# Tuning a minibinder against 4a-hydroxytetrahydrobiopterin dehydratase

Target, the dehydratase from Pseudomonadota: MTRPIKSSNINGKRLTGVELSDGLARCHAWNYDAIRGGTISRVFEFSNFRVAFAFMTQVAFAADKRAHHPEWSNTYARVEVTLTTHDVGGLSIADIEFALSIDKIFEVFIPTVRR

Starting binder, 76 residues: SPSSFAGLDFNNPDDVLEMAEIQMEAYRDIAEAYGIDPDGDDDGDDDNADAREMLADMKEMIALLLELYEELVAAQ

The target site is mostly helical. It offers an aromatic patch around F49, F53 and W72, a middle stretch with T57, Q58 and F61, and a hydrophobic patch of I105, V108, F109 and P111. The target's R50, K65 and K104 supply positive charges. The binder meets this surface with an N-terminal loop and two helices. All structures and effects on binding here come from computer prediction, not from experiment.

## The loop and the two helices

What happens when the binder takes F5L, I22V and E32D together?

It is predicted to bind far worse. In the starting binder, loop residue F5 nestles against the target's F53, M56, T57 and W72, while I22 in helix 1 meets the target's R50, F53 and A54. Binder E32 has no lasting partner. The variant cannot be placed reliably on the target. Shrinking two hydrophobic side chains is a plausible cause, but this step cannot separate the substitutions.

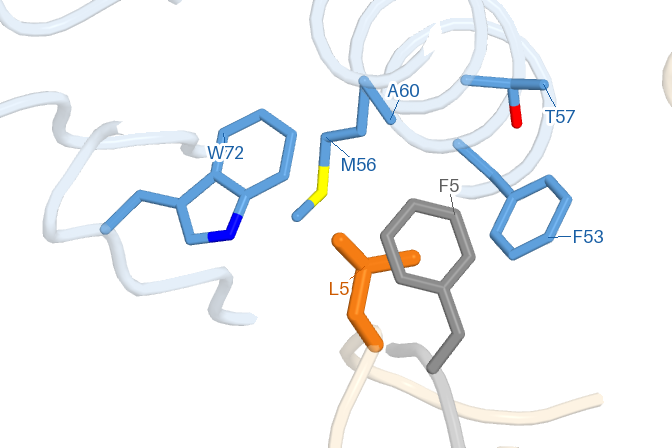
F5L, overlaid on the earlier pose, with the old side chain gray, the new one orange, and target F53, M56, T57, A60 and W72 blue. The close-ups each come from a single predicted structure, whose polar contacts are dashed; the text counts only contacts that most of the models share.

How does A51Q, in helix 2, compare with the starting design?

Predicted binding is much worse. The alanine only grazes the target's V108, and with glutamine no convincing complex forms. There may be too little room for a longer, polar side chain.

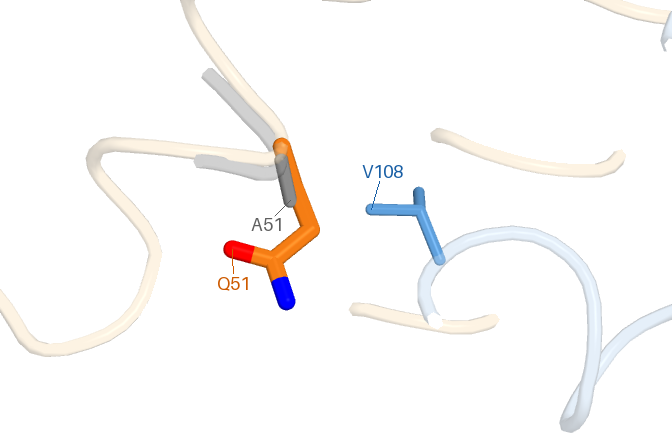
A51Q beside target V108.

What does E32V do in helix 1?

The variant is predicted to bind about as well, and the starting design is retained. Neither glutamate nor valine keeps a steady contact with the target, which probably explains the indifference.

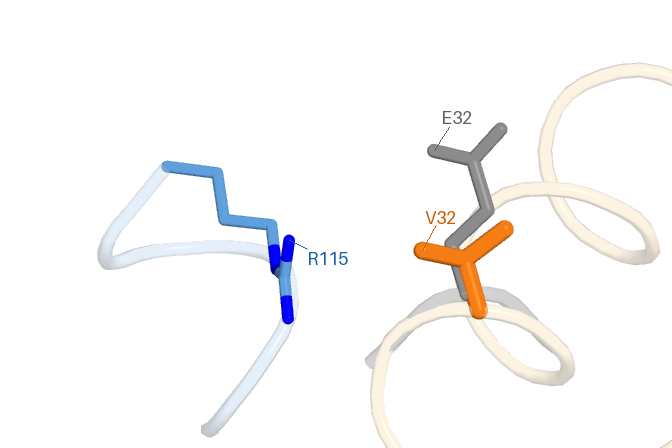
E32V with target R115.

How does the binder respond to Y34F, also in helix 1?

It is predicted to bind far worse. The tyrosine rests on the target's V108 and P111 and hydrogen-bonds to the V108 backbone. Phenylalanine keeps the ring but lacks the hydroxyl, and the binder's placement becomes uncertain, suggesting that this hydrogen bond helps locate the helix.

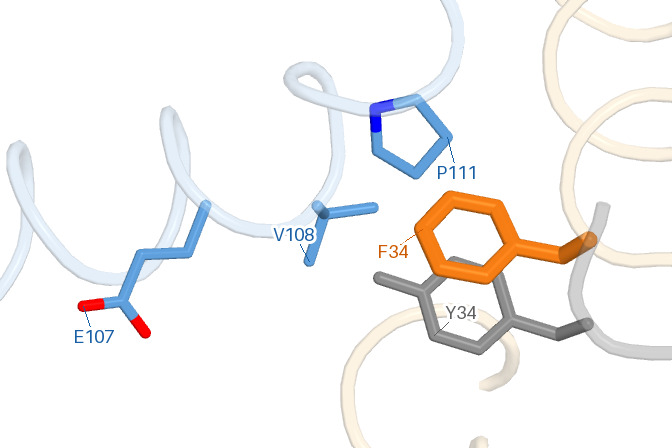
Y34F with target E107, V108 and P111.

What follows from M61N in helix 2?

This variant is predicted to bind far better and becomes the best design so far. The methionine lies against the target's T57 and F61; asparagine keeps the F61 contact and adds a hydrogen bond to the target's Q58. A short amide plausibly suits this partly polar stretch.

The surroundings shift too. Binder L65 now reaches target F61, while binder I30, M54 and D57 lose their packing against target V108, Q58 and F61, respectively.

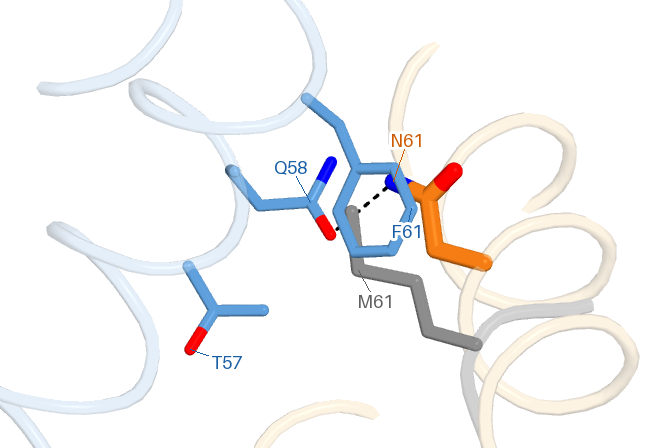
M61N with target T57, Q58 and F61.

## Around the target's F53 and K104

With N61 carried forward, what is the effect of M19F in helix 1?

The prediction is for much worse binding. The methionine leans on the target's F53, and the phenylalanine variant finds no dependable docking position. A flexible chain may fit here where a rigid ring cannot.

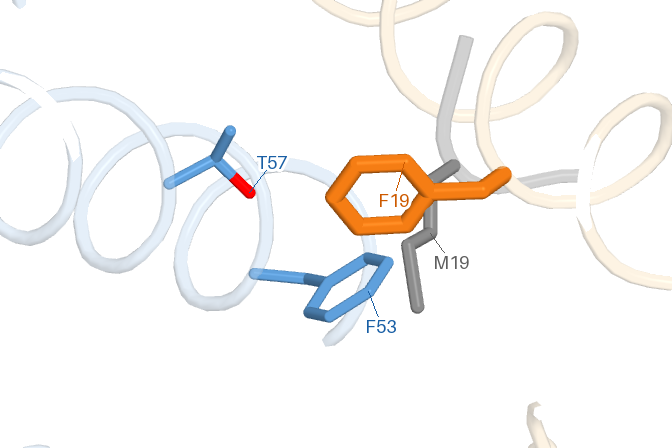
M19F with target F53 and T57.

How does F5K fare in the loop?

It is predicted to bind far worse. In the best design so far, F5 touches the target's F53, M56, T57, A60 and W72. Lysine would bring a charge into this largely nonpolar pocket and remove the ring, which likely explains why no clear binding arrangement emerges.

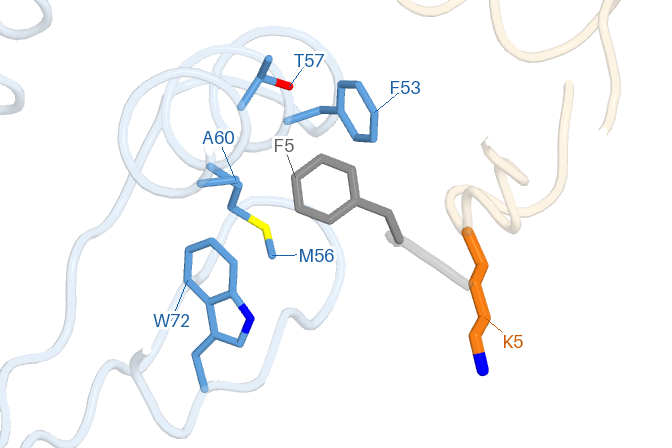
F5K, overlaid on the earlier pose, with target F53, M56, T57, A60 and W72.

What comes of combining F5Y, Y34E and D57N?

Predicted binding is far worse, with no trustworthy structure for the complex. Tyrosine adds a hydroxyl at the pocket around target F53, and glutamate removes the ring and hydroxyl with which binder Y34 holds target V108. Binder D57, in helix 2, only brushes target Q58 beforehand. The Y34F result makes position 34 a suspect, though any of the three could contribute.

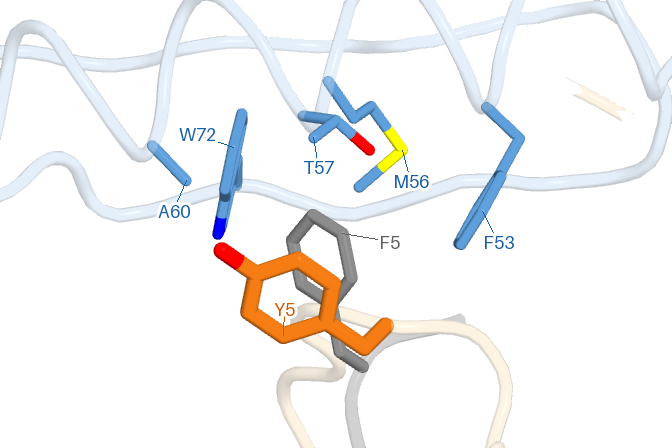
F5Y with target F53, M56, T57, A60 and W72.

What does D50Y do in helix 2?

The binder is predicted to bind much worse. The aspartate sits against the target's K104, whereas the tyrosine variant has no well-defined position on the target. Losing a negative charge beside the lysine, adding bulk, or both may be responsible.

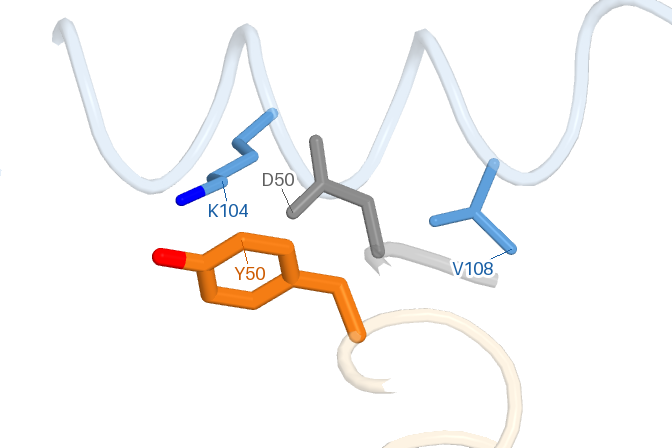
D50Y with target K104 and V108.

What about L8F, in the loop?

It is predicted to bind better, so F8 joins N61 in the best design so far. Leucine touches only the target's F53, while phenylalanine spans F49 and F53, probably covering the aromatic patch more fully. Elsewhere, binder E60 gains a salt bridge to target K65.

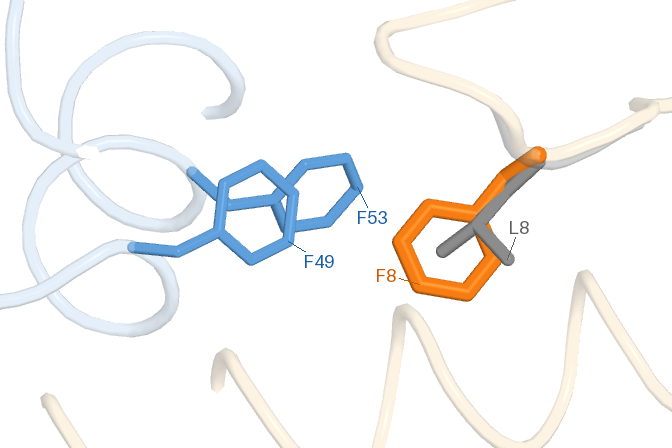
L8F with target F49 and F53.

## The helices along the target's R50, Q58 and F109

How do F8G, E25D and N61D act together?

The variant is predicted to bind far worse and cannot be docked with confidence. Glycine removes the ring that covers target F49 and F53. E25D shortens the helix 1 side chain that pairs with target R50, and N61D puts a charge where a neutral amide meets target Q58 and F61. Their individual shares are unknown.

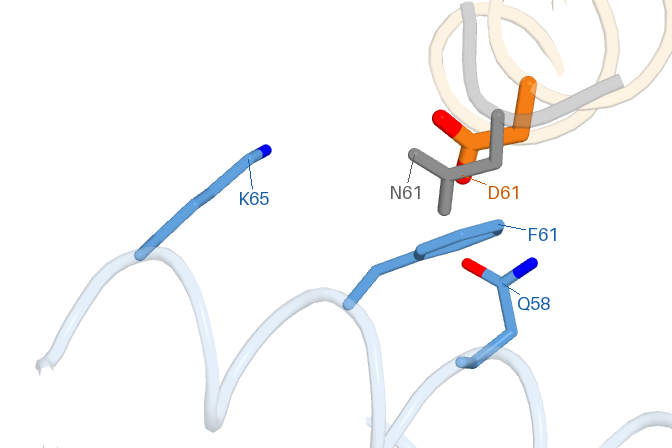
N61D with target Q58, F61 and K65.

What is the result of I30L in helix 1?

Binding is predicted to be much worse. Isoleucine contacts the target's F109, and leucine contacts both V108 and F109. Binder E18 and E60 lose their salt bridges to target R50 and K65, but binder D29 and E25 gain contacts with R50, and binder M54 with target Q58. These mixed changes do not explain so large a drop.

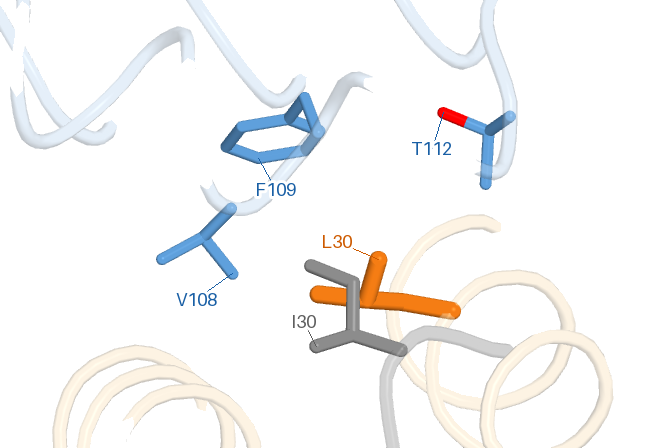
I30L with target V108, F109 and T112.

How does Q23N, in helix 1, affect the best design so far?

Predicted binding is essentially unchanged, and this step is not carried forward. Both amides lie against the target's A54 and T57, but the hydrogen bond moves from target Q58 to T57, perhaps an even trade. Binder E25 and M54 gain packing contacts, while E18 and E60 lose their salt bridges.

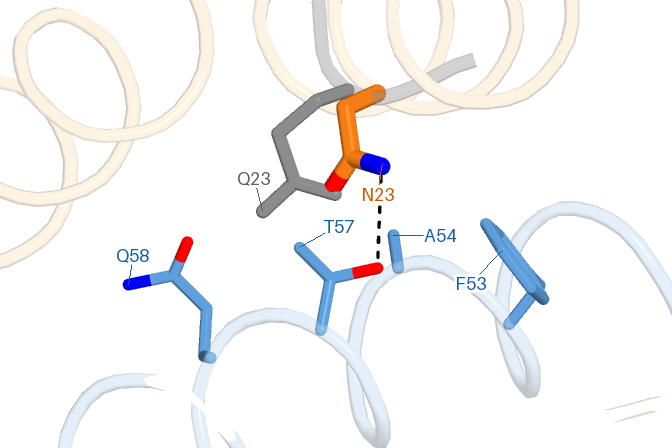
Q23N with target F53, A54, T57 and Q58.

What does I22V do on its own?

It is predicted to bind far worse. Isoleucine presses against the target's R50 and F53, and with valine, one carbon smaller, the complex is no longer reliably modelled. The extra reach seems to matter, and its loss may also have contributed in the first step.

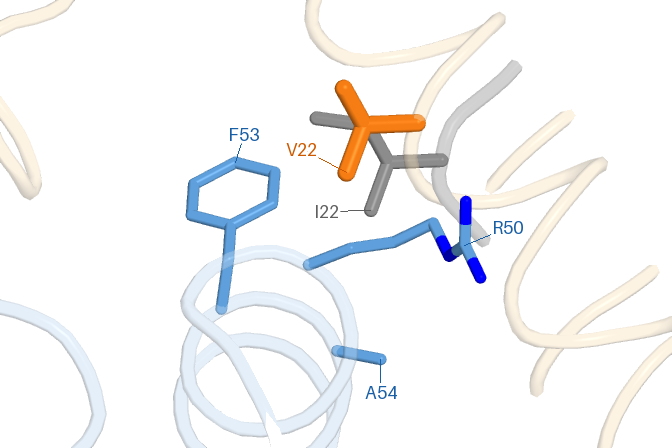
I22V with target R50, F53 and A54.

What happens with N61Y?

Much worse binding is predicted. Tyrosine lies against the target's T57 and F61, as the original methionine does, and gives up the hydrogen bond to target Q58. Binder Q23 also switches its hydrogen bond from Q58 to T57 and leaves target A54, while binder F5 loses target A60. This supports the idea that position 61 gains more from a polar link to Q58 than from bulk.

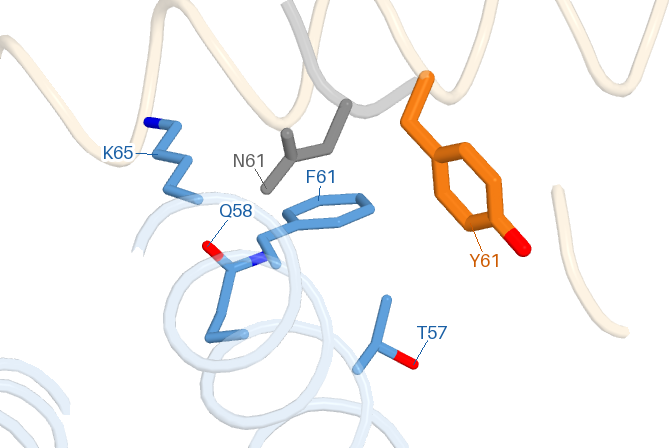
N61Y with target T57, Q58, F61 and K65.

How does the binder fare with A26I, M54L and L64E?

It is predicted to bind better, and all three substitutions are carried forward. In helix 1, A26 hardly reaches the target's A54, whereas isoleucine meets V51, A54 and F109. In helix 2, L54 keeps methionine's contacts with target I105, V108 and F109 and adds Q58, while E64 touches target F61 as leucine does.

Binder Q23 gains a hydrogen bond to target T57, and binder E18 loses its salt bridge. Filling space at position 26 is an appealing explanation, but no variant isolates it.

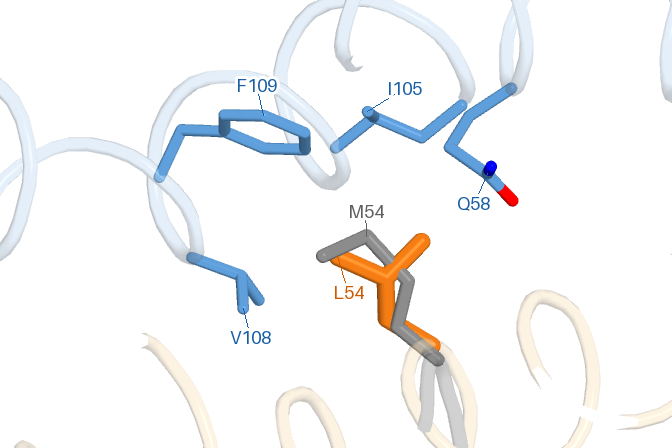
M54L with target Q58, I105, V108 and F109.

What does I30Y do to this design?

The variant is predicted to bind far worse. Tyrosine keeps isoleucine's contact with the target's F109 and adds a hydrogen bond to that residue's backbone, so the contacts do not account for the result. Taken with I30L, it suggests that isoleucine's particular branched shape matters here.

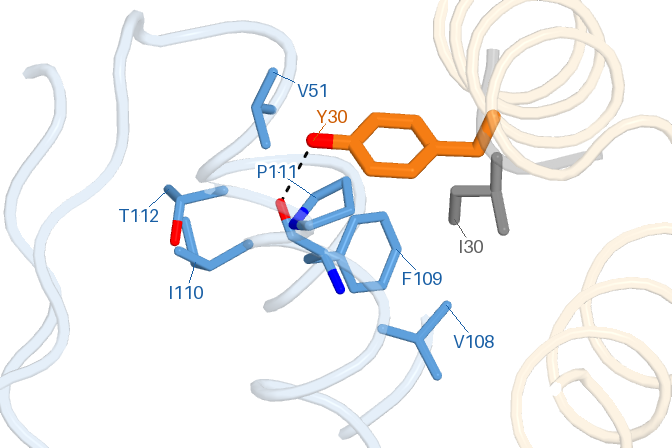
I30Y with target V51, V108, F109, I110, P111 and T112.

What is the joint effect of I22W, E53I and L54Y?

Predicted binding becomes much worse. Tryptophan keeps the contacts with target R50 and F53 and adds F49, but binder F8 loses F49. In helix 2, I53 lacks glutamate's faint contact with target K104. Y54 meets target K104 and V108, abandoning leucine's contacts with Q58, I105 and F109.

The salt bridges from binder D50 and E60 to target K104 and K65 also disappear. The large rings may disrupt a close fit, although no single substitution can be blamed.

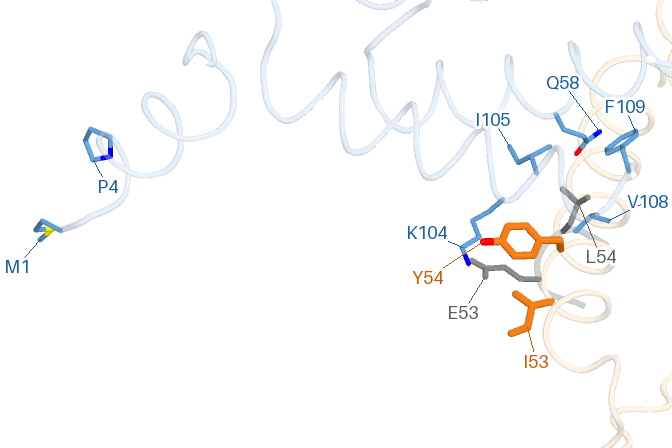
L54Y and E53I with target residues including Q58, K104, I105, V108 and F109.

How does Q23N fare now that I26, L54 and E64 are present?

It is predicted to bind better and is kept. Like glutamine in this design, asparagine lies against the target's A54 and T57 and hydrogen-bonds to both T57 and Q58, so the partners alone do not explain the gain. The same substitution is neutral earlier, where it loses the Q58 bond. The changed surroundings may let the shorter amide reach both residues.

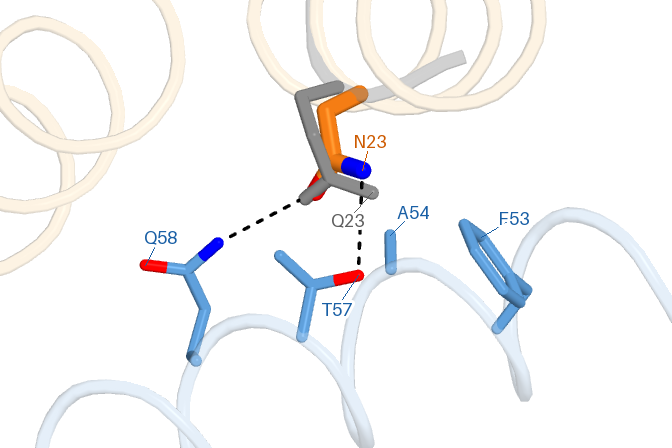
Q23N in the later design, with target F53, A54, T57 and Q58.

## The whole interface

The best design overall carries L8F, Q23N, A26I, M54L, M61N and L64E, and is predicted to bind far better than the start.

Final binder: SPSSFAGFDFNNPDDVLEMAEINMEIYRDIAEAYGIDPDGDDDGDDDNADARELLADMKENIAELLELYEELVAAQ

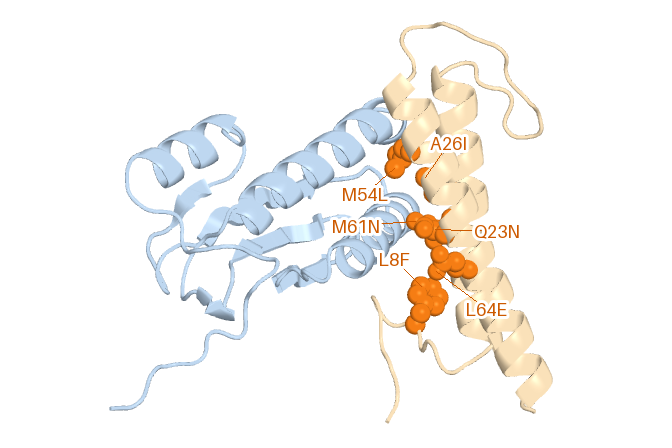
The final complex, with the target pale blue, the binder pale orange, and side chains that differ from the start as orange spheres.

At the target's aromatic patch, the predictions favor phenylalanines at binder positions 5 and 8, supported by methionine at 19 and isoleucine at 22. Beside the target's T57 and Q58, they favor short, neutral amides: asparagine at 61 and, in the final surroundings, at 23.

Around the target's V108 and F109, the preferred binder residues are isoleucine at 30, tyrosine with its hydroxyl at 34, and a small alanine at 51. Binder I26 and L54 also line this patch, though they are supported only as a group with E64. Acidic binder residues E25, D50, E53 and E60 pair with the target's R50, K104 and K65.

The predictions argue against a charge at binder position 5, a shorter side chain at 22, glutamine at 51, and aromatic rings at 19, 30, 50 or 61. Even conservative substitutions such as I30L and Y34F are strongly disfavored, and an added contact does not by itself mean better predicted binding.